Biochemist: The target is a putative restriction endonuclease domain-containing protein from Pleomorphomonas: MTRLAETPMSVEEFLRWQETQEERHELVDGRPRLMTGGTRAHRLISRNVLTFLHGALRGKPGQPMDEFAVVTAAGNIRYPDVLVDCGKGQLGDHLATGPTVVIEVASPTSLTTDYLQKPRDYASVPTISTYVILNQDIMRAAVLRRAGSELVLEGEAMGRHGLVDLPEIGVRLSLADVYEGLDLKE

The starting design is a 70-residue minibinder: SEELRRAERELHNWERFFAVMYRPSGLSVEVYAERSAEEARRAQAALDQFTRDSDAVIADLRARVARLRQ

Predicted starting complex, target first:
Amino acid sequence: MTRLAETPMSVEEFLRWQETQEERHELVDGRPRLMTGGTRAHRLISRNVLTFLHGALRGKPGQPMDEFAVVTAAGNIRYPDVLVDCGKGQLGDHLATGPTVVIEVASPTSLTTDYLQKPRDYASVPTISTYVILNQDIMRAAVLRRAGSELVLEGEAMGRHGLVDLPEIGVRLSLADVYEGLDLKE
Amino acid sequence: SEELRRAERELHNWERFFAVMYRPSGLSVEVYAERSAEEARRAQAALDQFTRDSDAVIADLRARVARLRQ
């Protein structure tokens, strides 16, 4: 038995360990999980979202970021494709201090992670008020909103004219912008 | 009871969420089938696994609601 593979890591232990690794990991249930690289579609969608939010939030308190860590109540560490951090933080921080909006691009090969595990994880972070799940192969966004201790599906936006309201940061995200350059069917 | 109402809301919320997410997942398999048979197989396997995992979550929630109603 490989006891090292079964030994749970704390957040602090993981951050130290991650500094020595060439590949990115997230921390799930006390164990590092290798993060696989994204497809071109995944990377383009993430870039489009980040670019839009950077421009839309210029001069405002919320800071849009990619590859930045969210710590959950259970001690998991997730690196969402895009987050908006409205917390006060220091430039040397490795963890989001007030993540408010989280946006993930779903993979059709990891649906349990994207549709079961992550919604539970993000619900456990009380500052997160909106969680958006984007498909990478059709123009579609599922929007979950904070209702008490839960993130509850509000609805979905579909097609080129679909819109996602993000009232807590004062912007509206259009699926035309999200999917720009991918030439997906409506 | 408050515990029962919370359990019923949780069951409803997860049932609705999973129902909404299944249809786009099936469309993704079709899109991937146009690209390659291997990609379609991996997407289908992930959908099958998600089906099993979501069914288990719903079964557990239904059992909890049933116990609380007694």
């Amino acid at each position: 038995m490989t006891r090292l593979a079964e030994t749970p890591m704390s957040v602090e232990e993981f951050l130290r360990w991650q500094e020595t690794q060439e590949e990115r990991h997230e921390l799930v249930d006390g164990r590092p999980r290798l993060m696989t690289g994204g497809t071109r579609a995944h990377r383009l969608i993430s870039r489009n979202v980040l670019t839009f939010l950077h421009g839309a939030l210029r001069g405002k308190p919320g800071q849009p970021m990619d590859e930045f860590a969210v710590v959950t109540a259970a001690g998991n560490i997730r690196y969402p494709d895009v987050l908006v951090d409205c917390g006060k933080g220091q430039l040397g921080d490795h963890l989001a201090t007030g993540p408010t909006v989280v946006i993930e691009v779903a993979s059709p090969t990891s649906l349990t992670t994207d549709y079961l595990q992550k919604p539970r994880d993000y619900a456990s972070v009380p500052t997160i008020s909106t969680y958006v799940i984007l498909n990478q192969d059709i123009m579609r966004a599922a929007v979950l909103r904070r209702a008490g201790s839960e993130l509850v599906l509000e609805g979905e936006a579909m097609g080129r004219h679909g819109l996602v309201d993000l009232p807590e940061i004062g912007v509206r995200l259009s699926l035309a912008d999200v999917y720009e350059g991918l030439d997906l069917k409506e | 009871s408050e515990e029962l109402r919370r359990a019923e809301r949780e069951l409803h919320n997860w049932e609705r969420f999973f129902a909404v997410m299944y249809r786009p997942s099936g469309l993704s398999v079709e899109v991937y089938a146009e690209r390659s048979a291997e990609e379609a197989r991996r997407a289908q396997a992930a959908l099958d696994q998600f089906t099993r995992d979501s069914d288990a979550v719903i079964a557990d929630l239904r059992a909890r609601v049933a116990r609380l109603r007694q």

Where does it sit?

Structural biologist: Its first helix lies across target strands carrying I133, R140, A142, L144 and L153, and reaches the loop at D137. Its second helix meets target L111, T112, Y115 and L116, a largely nonpolar helical surface. Acidic E150 and E156 offer polar contacts. All structures and binding outcomes here are computational predictions, not measurements.

Biochemist: The first candidate is S54A, in the binder's second helix. Does losing that hydroxyl matter?

Structural biologist: S54 has no steady target contact, and predicted binding is unchanged. Alanine only grazes target L116, and binder V31 loses touch with target D137. The hydroxyl seems dispensable.

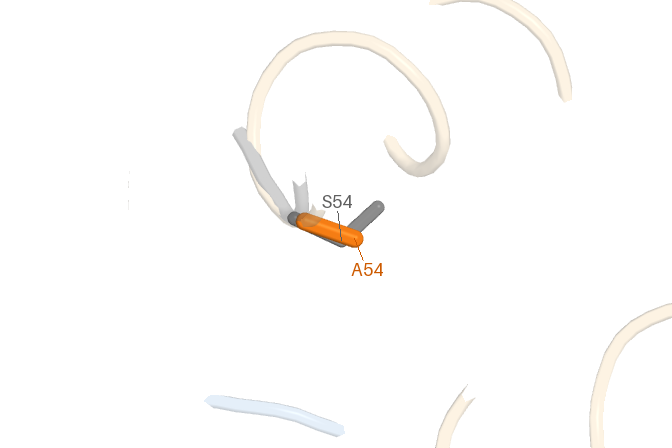
S54A, with no target residue near enough to draw; close-ups show old side chains in gray, new ones in orange and target residues in blue. Only one of the repeated predictions is pictured each time, with dashes for its possible hydrogen bonds; the text goes by what most predictions agree on, which may be fewer bonds.

Biochemist: What about Y32F with A43D? Y32 rests against target P108 and D137, while A43 brushes P108 and T109.

Structural biologist: Predicted affinity falls sharply. Both new residues touch P108, but the pose shifts, and binder M21 loses target R140 and A142. A charge beside proline may be costly, as may the missing hydroxyl; this pair cannot separate them.

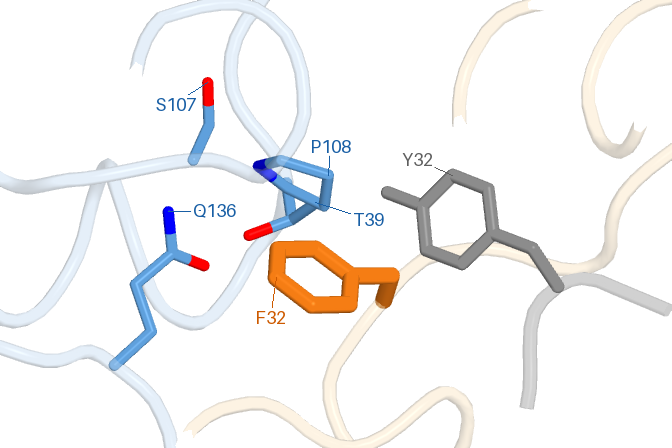
Y32F, with the old binder laid onto the new pose, near target T39, S107, P108 and Q136.

Biochemist: And M21V, in the first helix? The methionine contacts target Y115, R140 and A142.

Structural biologist: Predicted affinity is much lower. Of those partners, valine keeps only Y115. It is probably too short to bridge the target's helix and strands as the long, flexible methionine does.

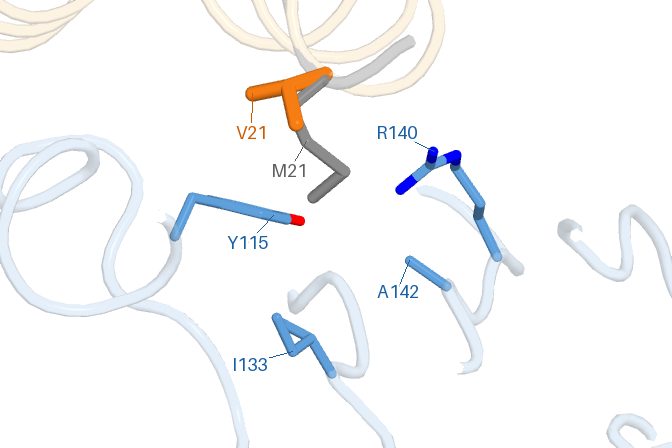
M21V beside target Y115, I133, R140 and A142.

Biochemist: How do E10Q and G26A fare? E10 skims target E150, and G26 has no steady partner.

Structural biologist: Predicted binding is improved, making this the running best. Q10 hydrogen-bonds to E150, plausibly replacing repulsion between two acids with a favorable contact. A26 has no steady partner either, but may stabilize the helix, so neither mutation earns sole credit.

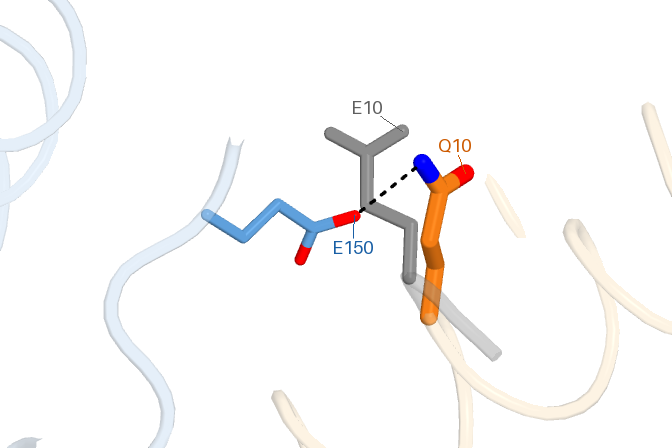
E10Q beside target E150.

Biochemist: On that background, what do W14L and L27M do? W14 lies against target L116, and L27 just reaches I138.

Structural biologist: The candidate scores level with the running best in the prediction. L14 has no steady contact, but M27 settles against I138 and binder F18 picks up L116. Those gains may offset the lost ring.

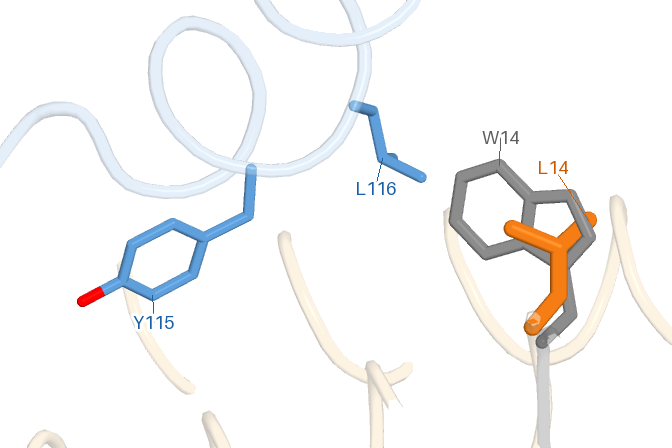
W14L near target Y115 and L116.

Biochemist: F17Y adds a hydroxyl to a ring nestled among target Y115, L144 and L153. What follows?

Structural biologist: Predicted affinity holds steady, so F17 stays. Tyrosine keeps those partners and hydrogen-bonds to the Y115 backbone. The bond may only repay the cost of taking the hydroxyl out of water.

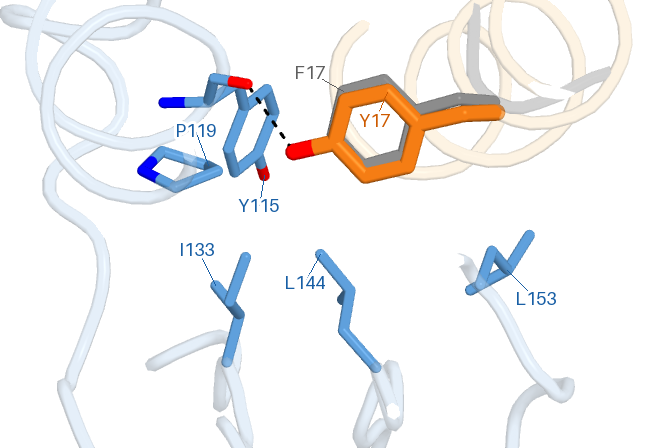
F17Y among target Y115, P119, I133, L144 and L153.

Biochemist: Next is R16H with A43V. R16 leans on target L153 and hydrogen-bonds to the backbone of L153 and E154; A43 grazes P108 and T109.

Structural biologist: This pair comes out behind in the prediction. Histidine loses both bonds and scarcely reaches L153, while valine presses against P108. Either the lost bonds or added bulk beside the target loop could be responsible.

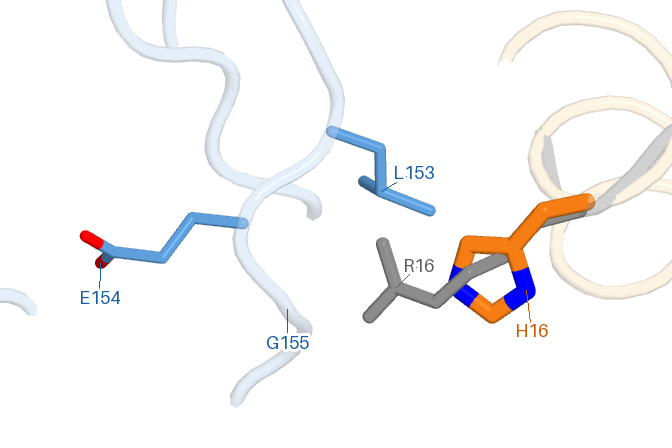
R16H beside target L153, E154 and G155.

Biochemist: What happens with P24I? That proline sits in the first helix, against target R140.

Structural biologist: Predicted affinity rises, and P24I joins Q10 and A26 in the running best. Isoleucine touches both N135 and R140, and binder F17 gains target P119 and I133, although binder V20 and M21 lose their R140 contacts. A larger side chain and a restored backbone NH may help the helix seat itself.

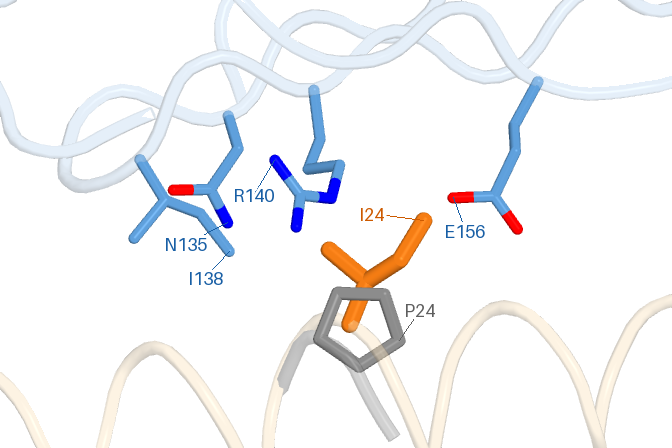
P24I among target N135, I138, R140 and E156.

Biochemist: How about W14F with E34N? W14 now contacts target L116 and R120, and E34 forms a salt bridge with K185.

Structural biologist: Predicted binding is unchanged. Neither replacement keeps a steady contact, and binder F50 takes over from V57 against L116. Neither the tryptophan nor that salt bridge appears essential.

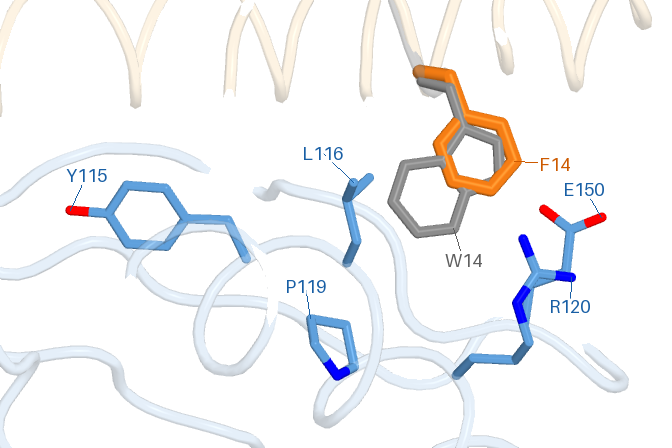
W14F near target Y115, L116, P119, R120 and E150.

Biochemist: Then R6Q with R23H? R6 has no steady partner, while R23 pairs with target E156.

Structural biologist: The prediction puts it even with the running best. Q6 stays unengaged, and H23 gives up the salt bridge, merely brushing R140. Water may compete for that charge pair, leaving it worth little.

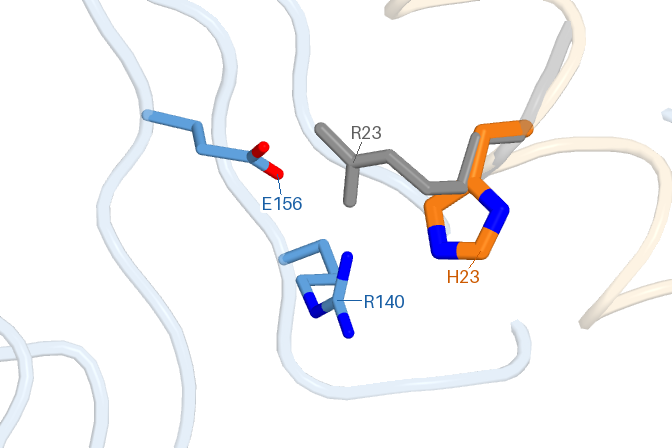
R23H near target R140 and E156.

Biochemist: What of Q10W and R35Q? Q10 touches and hydrogen-bonds to target E150, and R35 makes a salt bridge with D137.

Structural biologist: Predicted affinity is about the same. Tryptophan preserves both interactions with E150, presumably donating through its ring NH, while Q35 has no steady contact. Position 10 seems to accept neutral donors of quite different sizes.

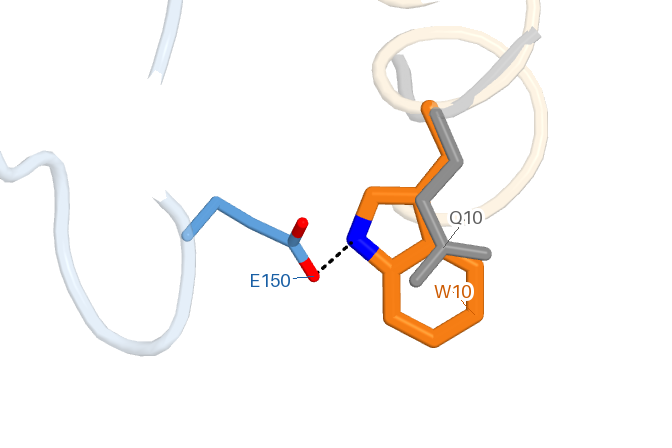
Q10W beside target E150.

Biochemist: W14E and F17K exchange two rings for charges. W14 meets target L116 and R120; F17 meets Y115, P119, I133, L144 and L153. And the result?

Structural biologist: Predicted binding stays about level. E14 only skims L116, while K17 lies along L153 and hydrogen-bonds to the Y115 backbone. Lysine's hydrocarbon stem may partly replace the ring, but the contacts don't explain why losing so much packing costs so little.

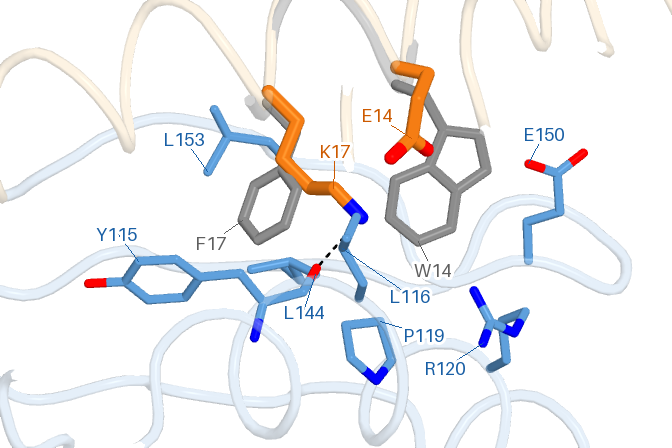
F17K and W14E near target Y115, L116, P119, R120, L144, E150 and L153.

Biochemist: Consider I24M with Y32R. I24 touches target N135 and R140; Y32 touches P108 and D137, hydrogen-bonding to the latter.

Structural biologist: The predicted result is essentially a tie. M24 keeps both partners and adds a hydrogen bond from its backbone to N135. R32 also keeps both and forms a salt bridge with D137, so arginine seems able to fill tyrosine's role.

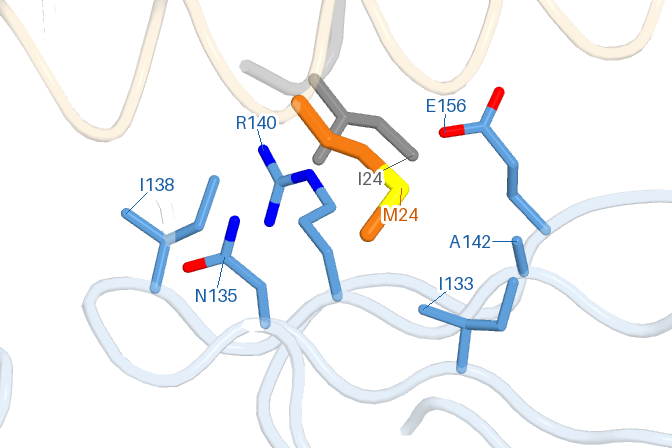
I24M among target I133, N135, I138, R140, A142 and E156.

Biochemist: And L27R, where the leucine rests against target I138?

Structural biologist: Predicted affinity neither rises nor falls. Arginine keeps that contact, probably using its stem while the charged tip stays in water.

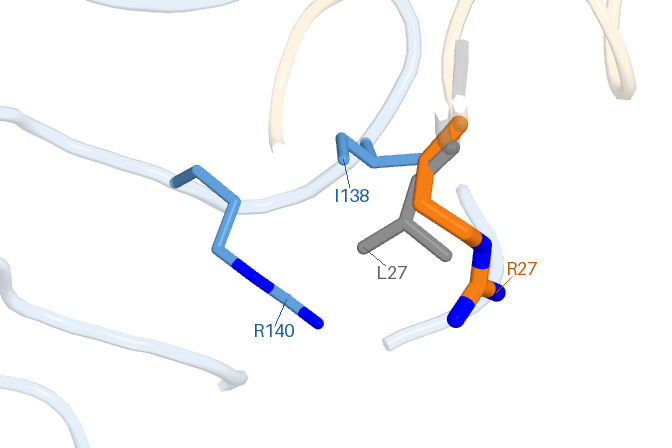
L27R near target I138 and R140.

Biochemist: R16H returns, now with R23G. R16 holds the target backbone at L153 and E154, and R23 pairs with E156. What happens?

Structural biologist: Predicted binding is unchanged, although H16 only grazes L153 and G23 has no steady contact. That casts suspicion on A43V in the earlier R16H pair, though the background differs and A43V is never tested alone.

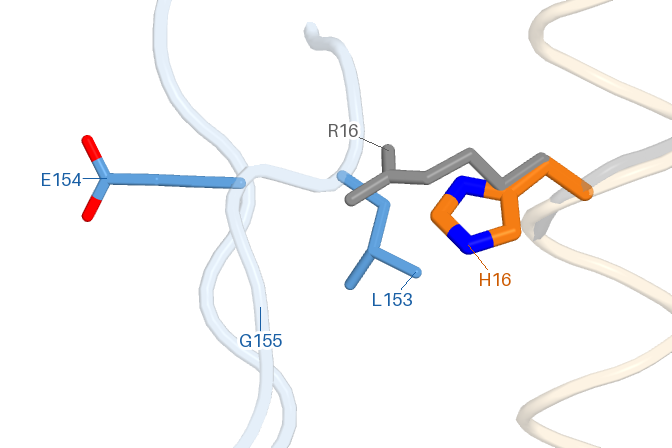
R16H near target L153, E154 and G155.

Biochemist: What does I24M do by itself, replacing the isoleucine against target N135 and R140?

Structural biologist: It matches the running best in the prediction. Methionine again keeps both partners and makes the backbone bond to N135, while binder F17 loses target Y115 and L153. Either nonpolar side chain appears to suit position 24.

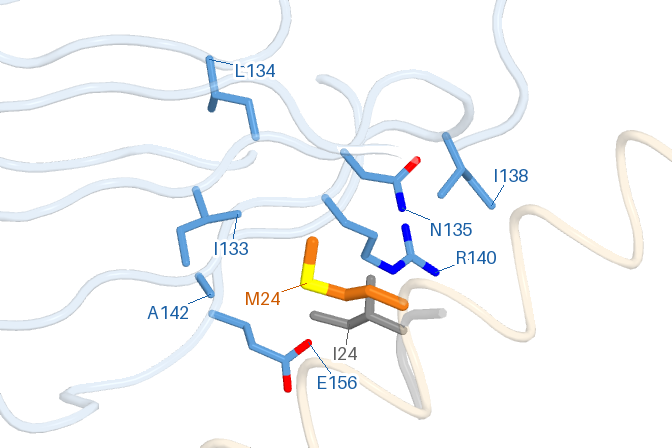
I24M surrounded by target I133, L134, N135, I138, R140, A142 and E156.

Biochemist: And S25P? That serine, in the first helix, hydrogen-bonds to target Y115.

Structural biologist: The candidate scores far below the running best in the prediction. Proline touches L111 and Y115 but cannot make that bond. Binder F17 loses target P119, and both F17 and M21 lose I133. Proline may distort the helix, compounding the loss of the hydroxyl.

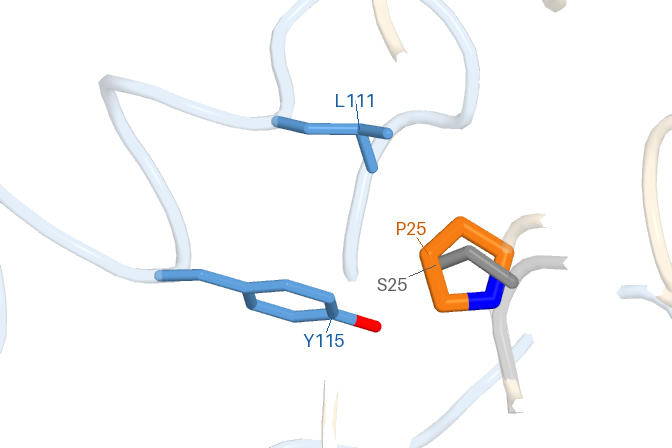
S25P beside target L111 and Y115.

Biochemist: What about L47R, in the second helix, where leucine meets target L111?

Structural biologist: Predicted affinity is roughly unchanged. Arginine retains L111, probably through its stem, though a few contacts elsewhere lapse, including the bond from binder Q10 to target E150.

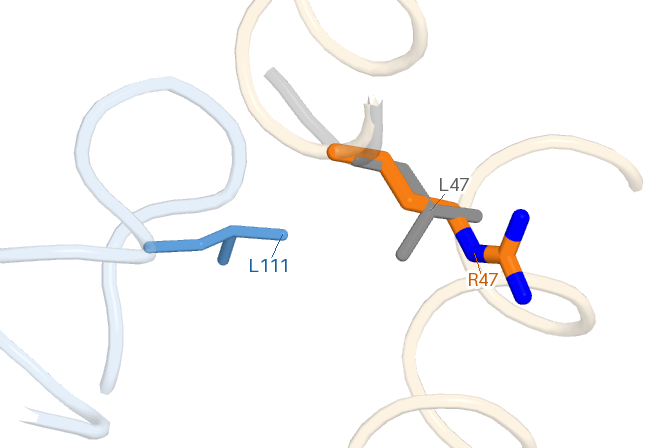
L47R beside target L111.

Biochemist: Which design is best overall?

Structural biologist: The one carrying E10Q, G26A and P24I. Its predicted affinity is higher than the starting design's, and its interface is modelled with confidence: SEELRRAERQLHNWERFFAVMYRISALSVEVYAERSAEEARRAQAALDQFTRDSDAVIADLRARVARLRQ

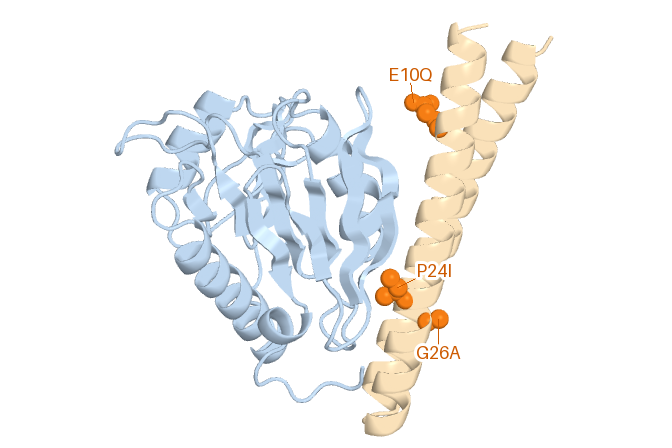
The final complex, with the target pale blue, the binder pale orange and side chains that differ from the start as orange spheres.

Biochemist: So what does this target want from a binder?

Structural biologist: The predictions favor a long nonpolar side chain at binder position 21, reaching target Y115, I133 and A142, and isoleucine or methionine at 24, against N135 and R140. They favor serine at 25 to bond with Y115. A neutral donor at 10, facing E150, also looks suitable, though its gain comes together with alanine at 26.

Binder F17 fills a nonpolar patch, yet tyrosine is tolerated, as is lysine alongside W14E. Position 32 accepts tyrosine or arginine, both able to bond with target D137. On the second helix, F50 and V57 cover target L111, Y115 and L116, and D53 bonds to T112, but those positions are untested. Positions 14, 27 and 47 look permissive, and the salt bridges from 23, 34 and 35 each seem expendable.

The predictions argue against shortening 21 to valine and against proline at 24 or 25. Keeping alanine at 43, beside target P108, also looks safer, since both candidates that enlarge it have lower predicted affinity, though each carries a second mutation.